# A nanobody against acyl carrier protein

The nanobody covers a largely helical surface of acyl carrier protein, where aspartates and glutamates surround a hydrophobic patch of leucine, valine and methionine.

Target sequence: MSTVEERVKKIVCEQLGVKEGDVQLTSKFVEDLGADSLDTVELVMALEEEFETEIPDEEAEKITTVQDAIDYILANQ

Starting nanobody: EVQLVESGGGLVQPGGSLTLSCAASGSISSIEVMAWYRQAPGKKRELVAGITRSGRIRYMDSVKGRFTISRDNAKNSVYLQMNSLRAEDTAVYYCAAYQLPPGYKTYWGQGTLVTVSS

Folding the sequences together gives this model.
């Protein structure tokens, strides 16, 4: 049974091609984990799919770190 | 505000080809990524291909070698050339456009149906 944190980190690793040990809660997707423009779009959609939630554009703009993604999902379960 | 208009869908036999087109209009100067998605009945919507303004491309594995995405920045259009079509390619295909931060924004077209059937 996986926590929200574990599930988010897995998606980040899969989408960005990074190792789980390289992912911190404070990691910025673009600046720290090397996400390009396609990665950013796919990451948002992968999170929506995994957690069966919608991330409105104005909320997606605020999601820049791993922690930001986790916080959104927990607030919108 | 951006508007997306798809065209080119239809009925085609297995092994056939179709070209989908999507024209963007409106406030298009900030659009970074354009993409094609598809959704078959009872299935999740999935990315087929995406292309950045600079021409960087990504395809889903099942379409590599059969589909080609291209972008004409002067015409604000994206195209999907679909060759060697199979029954599993049957779906509604959606054009999407993305503005990235600052001001993240997602735009979707109305969809165009592609049916691959004998």
């Amino acid at each position: 049974m996986s926590t929200v944190e574990e599930r988010v980190k897995k998606i980040v690793c899969e989408q960005l091609g990074v190792k789980e040990g390289d992912v911190q809660l404070t990691s910025k997707f673009v600046e720290d984990l090397g996400a390009d423009s396609l990665d950013t779009v796919e990451l948002v959609m992968a999170l929506e799919e995994e957690f069966e939630t919608e991330i409105p554009d104005e909320e997606a703009e605020k999601i820049t770190t791993v922690q930001d993604a986790i916080d959104y999902i927990l607030a919108n379960q | 505000e951006v508007q997306l208009v798809e065209s080119g869908g239809g009925l085609v036999q297995p092994g056939g080809s179709l070209t989908l087109s999507c024209a963007a209009s409106g406030s298009i100067s900030s659009i970074e990524v354009m993409a094609w998605y598809r959704q078959a009945p009872g299935k999740k919507r999935e990315l087929v291909a995406g292309i950045t303004r600079s021409g960087r491309i990504r395809y889903m594995d099942s379409v590599k070698g059969r589909f080609t995405i291209s972008r004409d920045n002067a015409k604000n259009s994206v195209y999907l050339q679909m060759n060697s079509l199979r029954a599993e390619d049957t779906a509604v295909y959606y054009c999407a456009a993305y503005q990235l931060p600052p001001g993240y924004k997602t735009y979707w077209g109305q969809g165009t149906l592609v049916t691959v059937s004998s």

All structures and effects here come from computer predictions of the interface, not from measurement. Numbering is sequential along each chain rather than by an antibody scheme. Each step makes replacements in the baseline, the best binder so far.

## Step 1: Arg58 to Ser

What happens when a long, charged CDR2 side chain becomes small and neutral?

Result: The variant ranks lower. Arg58 lies against target Leu38 and forms salt bridges with Asp39 and Glu42. Losing these bridges may be the cost, although the variant cannot be placed reliably.

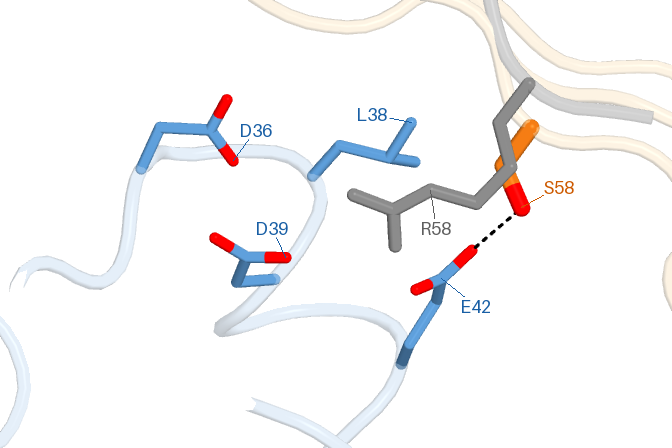
Arg58 to Ser near target Asp36, Leu38, Asp39 and Glu42, with the old side chain gray, the new one orange and target residues blue. Each close-up shows one of several predicted models, with close polar atoms joined by dashes; the description keeps to bonds found in a majority of the models.

## Step 2: Gly103 to Tyr

How does an aromatic ring fare at this CDR3 glycine?

Result: Predicted affinity falls. Gly103 only grazes target Glu61. Tyrosine might crowd or reshape the loop, but there is no dependable structure to show it.

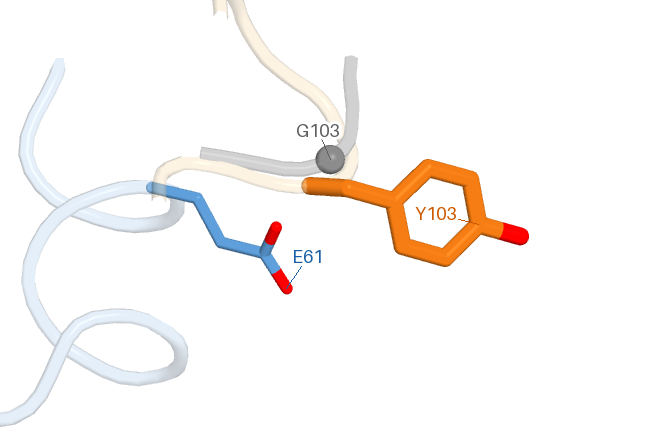
Gly103 to Tyr beside target Glu61.

## Step 3: Tyr104 to Lys, Lys105 to Thr, Thr106 to Lys

What follows from changing three consecutive CDR3 residues?

Result: The design ranks worse, and its placement is uncertain. In the baseline, Tyr104 rests on target Asp57, Ala60 and Glu61, Lys105 brushes Asp57, and Thr106 hydrogen-bonds to it. The added positive charge apparently does not compensate for disturbing this arrangement.

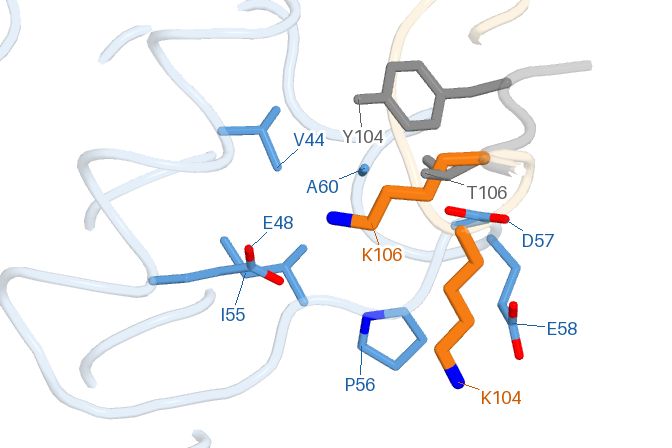
Tyr104 to Lys and Thr106 to Lys, overlaid on the earlier pose near target Val44, Asp57 and Ala60.

## Step 4: Arg56 to Gln, Gly103 to Ser, Tyr104 to His

How do these polar replacements in CDR2 and CDR3 compare with the baseline?

Result: A weaker binder is expected. Glutamine cannot keep Arg56's salt bridge to target Asp36, and the other replacements alter the loop beside target Glu61. Without a trustworthy pose, the cause remains open.

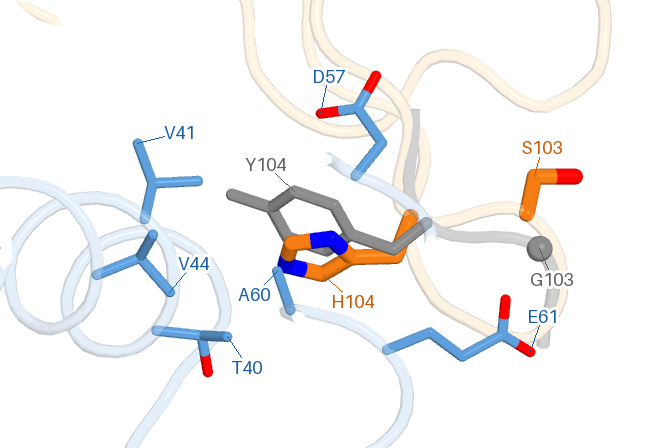
Tyr104 to His and Gly103 to Ser, overlaid on the earlier pose near target Asp57, Ala60 and Glu61.

## Step 5: Glu32 to Gly, Tyr98 to Trp, Thr106 to Ala

What if two side chains shrink while a ring grows?

Result: The combination is computed to be unfavorable, with no clear binding geometry. Beforehand, Glu32 in CDR1 contacts target Ser37, and Tyr98 in CDR3 contacts target Val41. Alanine lacks the hydroxyl that Thr106 offers target Asp57, which is one possible contributor.

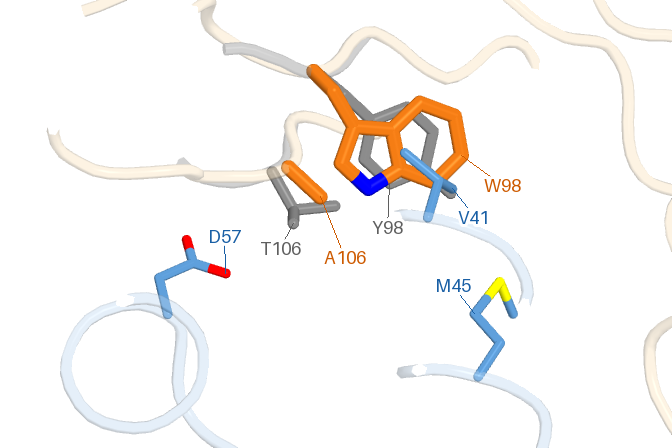
Tyr98 to Trp and Thr106 to Ala, overlaid on the earlier pose near target Val41, Met45 and Asp57.

## Step 6: Tyr104 to Arg

What does arginine do in place of this CDR3 ring?

Result: The design ranks higher and becomes the baseline. Arg104 keeps tyrosine's contacts with target Asp57, Ala60 and Glu61, including the backbone hydrogen bond to Glu61, and adds a salt bridge to Asp57. It probably suits this acidic spot by supplying charge while preserving packing. Elsewhere, binder Pro101 gains contact with target Glu61, and framework Lys44 loses its bridge to target Glu49.

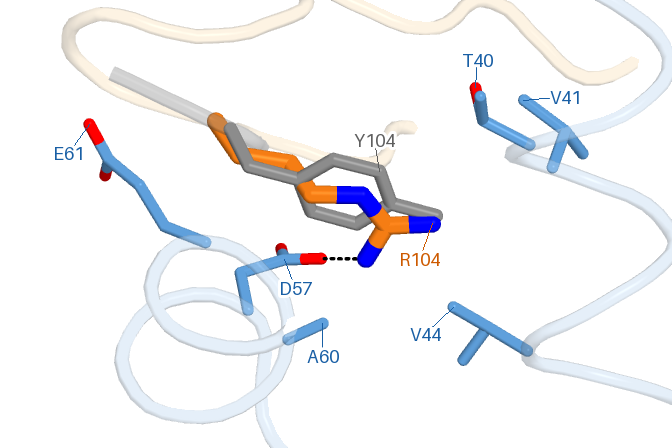
Tyr104 to Arg near target Asp57, Ala60 and Glu61.

## Step 7: Gly50 to Ile, Ile51 to Val, Tyr98 to Phe, Thr106 to Ser

How does extra CDR2 bulk fare alongside three conservative replacements?

Result: Predicted affinity falls sharply, and the complex is poorly defined. Gly50 skims target Leu38, so isoleucine may not fit, whereas Ile51 has no consistent contact. Altering Tyr98 at target Val41 or Thr106 at target Asp57 could also matter.

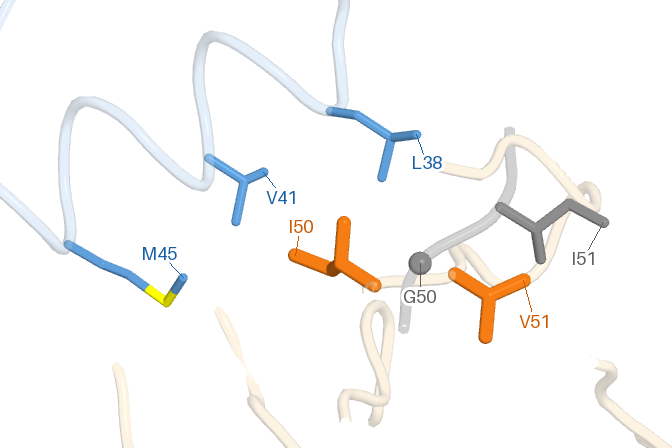
Gly50 to Ile and Ile51 to Val, with target Leu38, Val41 and Met45.

## Step 8: Tyr98 to His

What is the effect of a smaller, more polar ring here in CDR3?

Result: The variant ranks far lower. Tyr98 sits against target Val41, and histidine plausibly covers this hydrophobic side chain less well. No reliable pose confirms that explanation.

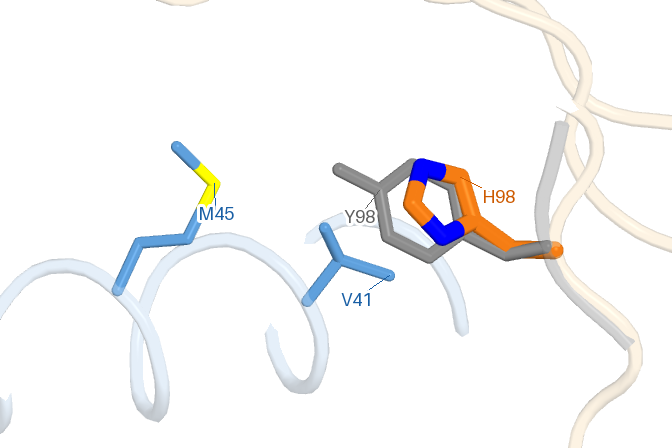
Tyr98 to His near target Val41 and Met45.

## Step 9: Thr52 to Asn, Arg58 to Ser, Leu100 to Phe, Gly103 to Ala

What comes of two replacements each in CDR2 and CDR3?

Result: Predicted affinity rises greatly, and all four enter the baseline. Where Thr52 hardly reaches the target, the amide-bearing Asn52 hydrogen-bonds to its Asp36 and Ser37 and lies against Leu38. Ser58 still contacts target Leu38 and trades a salt bridge to Glu42 for a hydrogen bond. Binder Arg56 gains contact with Leu38 and a bridge to Asp39.

In CDR3, the larger Phe100 reaches target Val41 as well as Ser37. Ala103 loses glycine's backbone hydrogen bond to target Glu61, and binder Pro101 and Arg104 stop packing there.

The new CDR2 network may explain the gain, but no replacement is isolated. Arg58 to Ser ranks lower alone in step 1, so its effect either depends on context or is outweighed here.

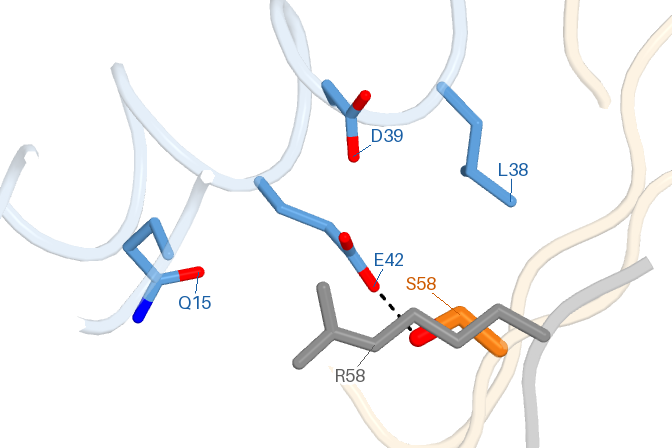
Arg58 to Ser near target Gln15, Leu38, Asp39 and Glu42.

## Step 10: Ser29 to Phe, Glu32 to Asp, Pro101 to Glu

How does the design respond to two CDR1 changes and an acid in CDR3?

Result: It ranks better, and all three are carried forward. The shorter Asp32 keeps the hydrogen bond to target Ser37 but loses the packing. Positions 29 and 101 have no persistent target contact before or after. Binder Arg104 regains packing with target Glu61, while Phe100 loses it with Val41. These contacts do not clearly explain the gain.

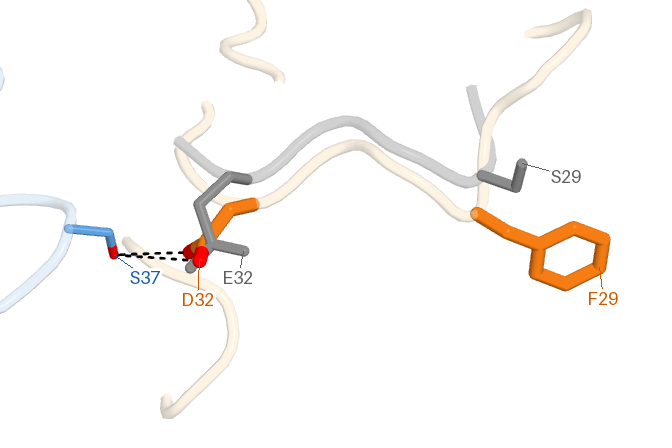
Glu32 to Asp and Ser29 to Phe, with target Ser37.

## Step 11: Ile51 to Val, Phe100 to His, Ala103 to Ser

What if CDR3 becomes more polar and a CDR2 side chain shortens?

Result: The set is computed to be strongly unfavorable. His100 meets target Ser37 as phenylalanine does, and positions 51 and 103 stay at the fringes of target Leu38 and Glu61. The unchanged contacts leave the drop unexplained.

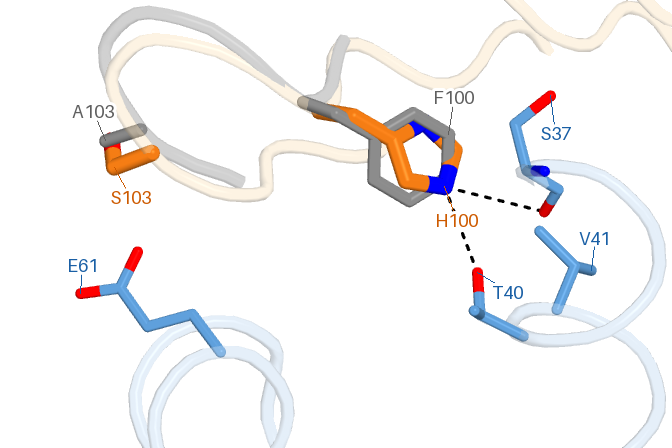
Phe100 to His and Ala103 to Ser near target Ser37, Val41 and Glu61.

## Step 12: Val33 to Ile, Asn52 to Thr, Phe100 to Ala, Arg104 to Tyr

What happens when all three CDRs change together?

Result: The design ranks far worse and has no settled pose. It gives up the asparagine that bonds to target Asp36 and Ser37, the ring against Ser37 and the charge paired with Asp57. It also enlarges Val33, which nestles against target Ser37, Leu38 and Val41. Any of these could contribute.

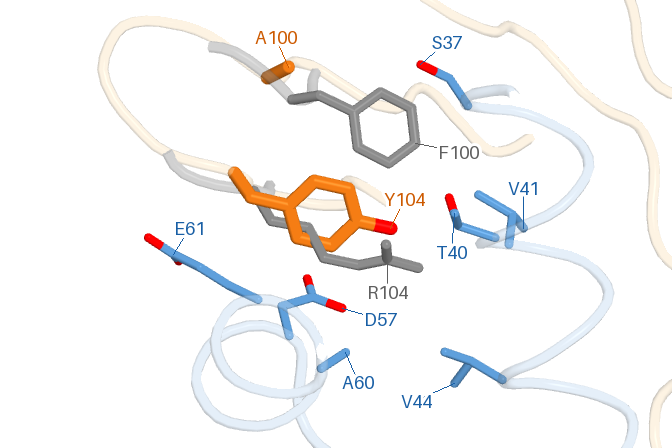
Arg104 to Tyr and Phe100 to Ala near target Ser37, Asp57, Ala60 and Glu61.

## Step 13: Ile57 to Val, Tyr98 to His, Arg104 to His, Thr106 to Ala

How do two histidines and two trimmed side chains fare?

Result: A much weaker binder is expected. His104 loses the bridge to target Asp57 and the contact with Ala60, and Ala106 keeps only its backbone bond to Asp57. His98 still touches target Val41, and binder position 57 remains marginal to target Leu38. Binder Asp32 and Asn52 lose their bonds to target Ser37, although Phe100 gains contact with Thr40 and Val41. The lost polar contacts probably matter, and step 8 also implicates His98.

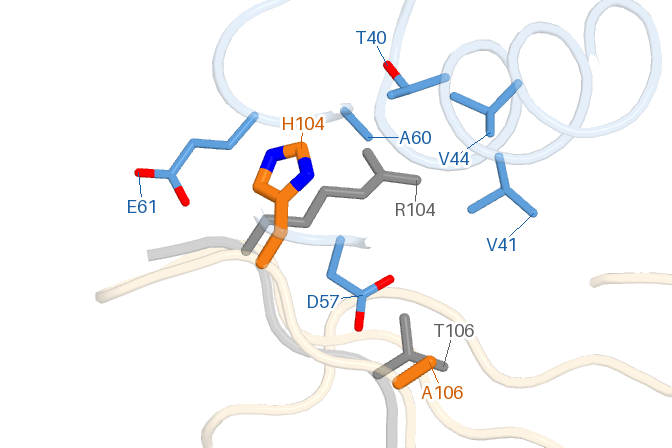
Arg104 to His and Thr106 to Ala near target Asp57, Ala60 and Glu61.

## Step 14: Val33 to Ile, Ile57 to Tyr, Ser58 to Asn

What do larger side chains around target Leu38 do?

Result: Predicted affinity falls steeply. Ile33 keeps valine's contacts with target Ser37, Leu38 and Val41, and Tyr57 stays peripheral. Asn58 retains the hydrogen bond to target Glu42 but packs there instead of on Leu38. Crowding is possible, though these modest shifts do not establish it.

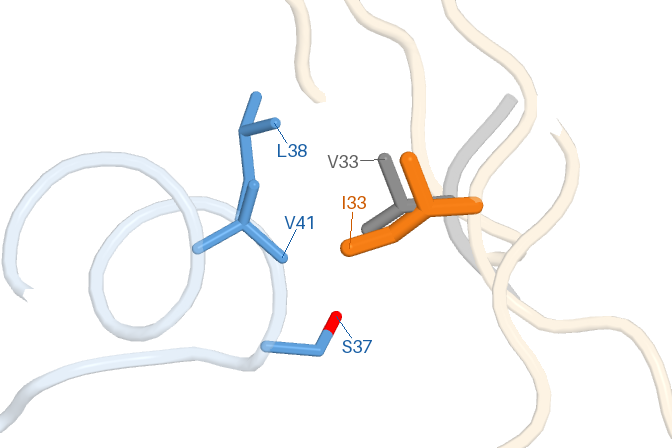
Val33 to Ile near target Ser37, Leu38 and Val41.

## Step 15: Arg56 to Glu, Ile57 to Gln, Ser58 to Arg, Phe100 to Leu

What follows from rearranging CDR2's charges and restoring Leu100?

Result: The variant ranks far lower. Glu56 puts a negative charge beside target Asp36, where Arg56 bridges Asp36 and Asp39, so repulsion is a likely contributor. Binder Asp32 and Asn52 also lose their hydrogen bonds to the target. Arg58 bridges target Asp36, Asp39 and Glu42, apparently without making up the difference. Gln57 loses a faint contact with target Leu38, and Leu100 still meets Ser37.

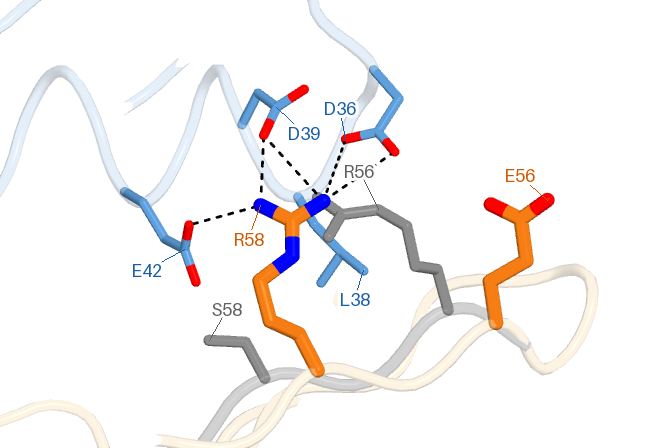
Ser58 to Arg and Arg56 to Glu near target Asp36, Leu38, Asp39 and Glu42.

## Step 16: Arg56 to Pro

How does proline compare at this CDR2 position?

Result: It ranks worse. Pro56 only brushes target Asp36 and Leu38, and the salt bridges to Asp36 and Asp39 disappear. Binder Asn52 exchanges its bond to target Ser37 for one to the backbone of Leu38. As with glutamine and glutamate here, the outcome fits a preference for a long, positive side chain.

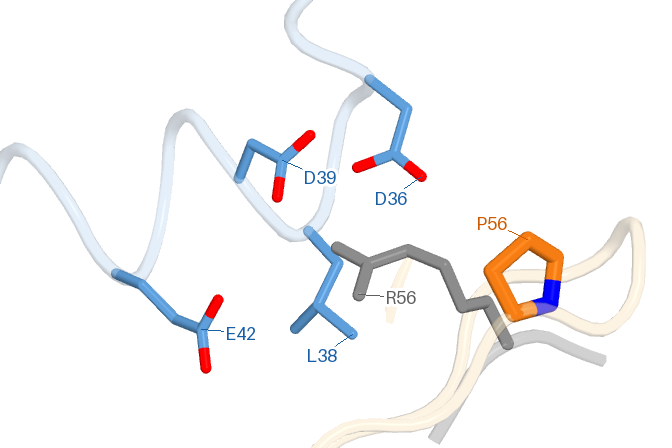
Arg56 to Pro near target Asp36, Leu38 and Asp39.

## Step 17: Tyr98 to Phe, Phe100 to Met, Arg104 to Leu

What is the effect of a more hydrophobic CDR3?

Result: The change is computed to be unfavorable. Phe98 and Met100 preserve the contacts with target Val41 and Ser37, respectively. Leu104 still touches target Asp57 and Glu61 and keeps its backbone bond, but loses the salt bridge and the Ala60 contact, a plausible source of the decline.

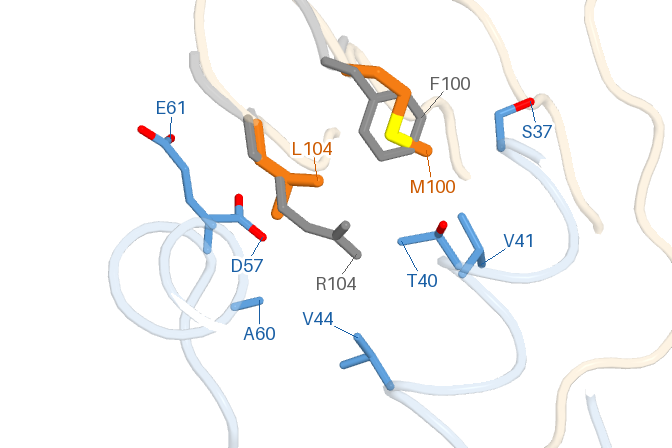
Arg104 to Leu and Phe100 to Met near target Ser37, Asp57, Ala60 and Glu61.

## The resulting design

The best design is the baseline from step 10, which ranks far higher than the start and has a confidently predicted interface. It carries Ser29 to Phe, Glu32 to Asp, Thr52 to Asn, Arg58 to Ser, Leu100 to Phe, Pro101 to Glu, Gly103 to Ala and Tyr104 to Arg.

Final sequence: EVQLVESGGGLVQPGGSLTLSCAASGSIFSIDVMAWYRQAPGKKRELVAGINRSGRISYMDSVKGRFTISRDNAKNSVYLQMNSLRAEDTAVYYCAAYQFEPARKTYWGQGTLVTVSS

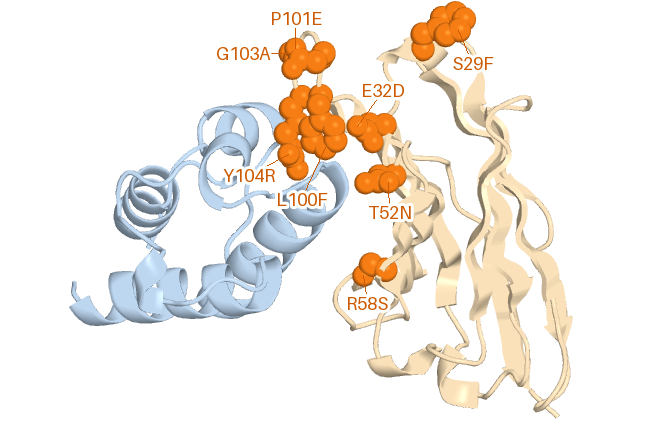
The whole final complex, with the target pale blue, the binder pale orange and side chains that differ from the start as orange spheres.

## What this target wants from a binder

The predictions favor arginines at two acidic sites: binder Arg56 at target Asp36 and Asp39, and binder Arg104 at target Asp57. They also favor Tyr98 over histidine against target Val41. Single replacements support all three choices.

Other preferences rest on grouped replacements and are less certain. Compact polar side chains supply hydrogen bonds, from binder Asp32 to target Ser37, Asn52 to Asp36 and Ser37, Ser58 to Glu42, and Thr106 to Asp57. Nonpolar packing comes from binder Val33 on target Leu38 and Val41, and from Phe100 on Ser37. Framework Tyr37, which is never varied, covers target Met45.

The predictions argue against removing either arginine or placing an acid at binder position 56. More tentatively, they discourage enlarging Val33 or Gly50 and replacing Thr106 or Phe100, and tyrosine at position 103 also ranks lower. Although the target is acidic, the placement of positive charge appears to matter more than its amount.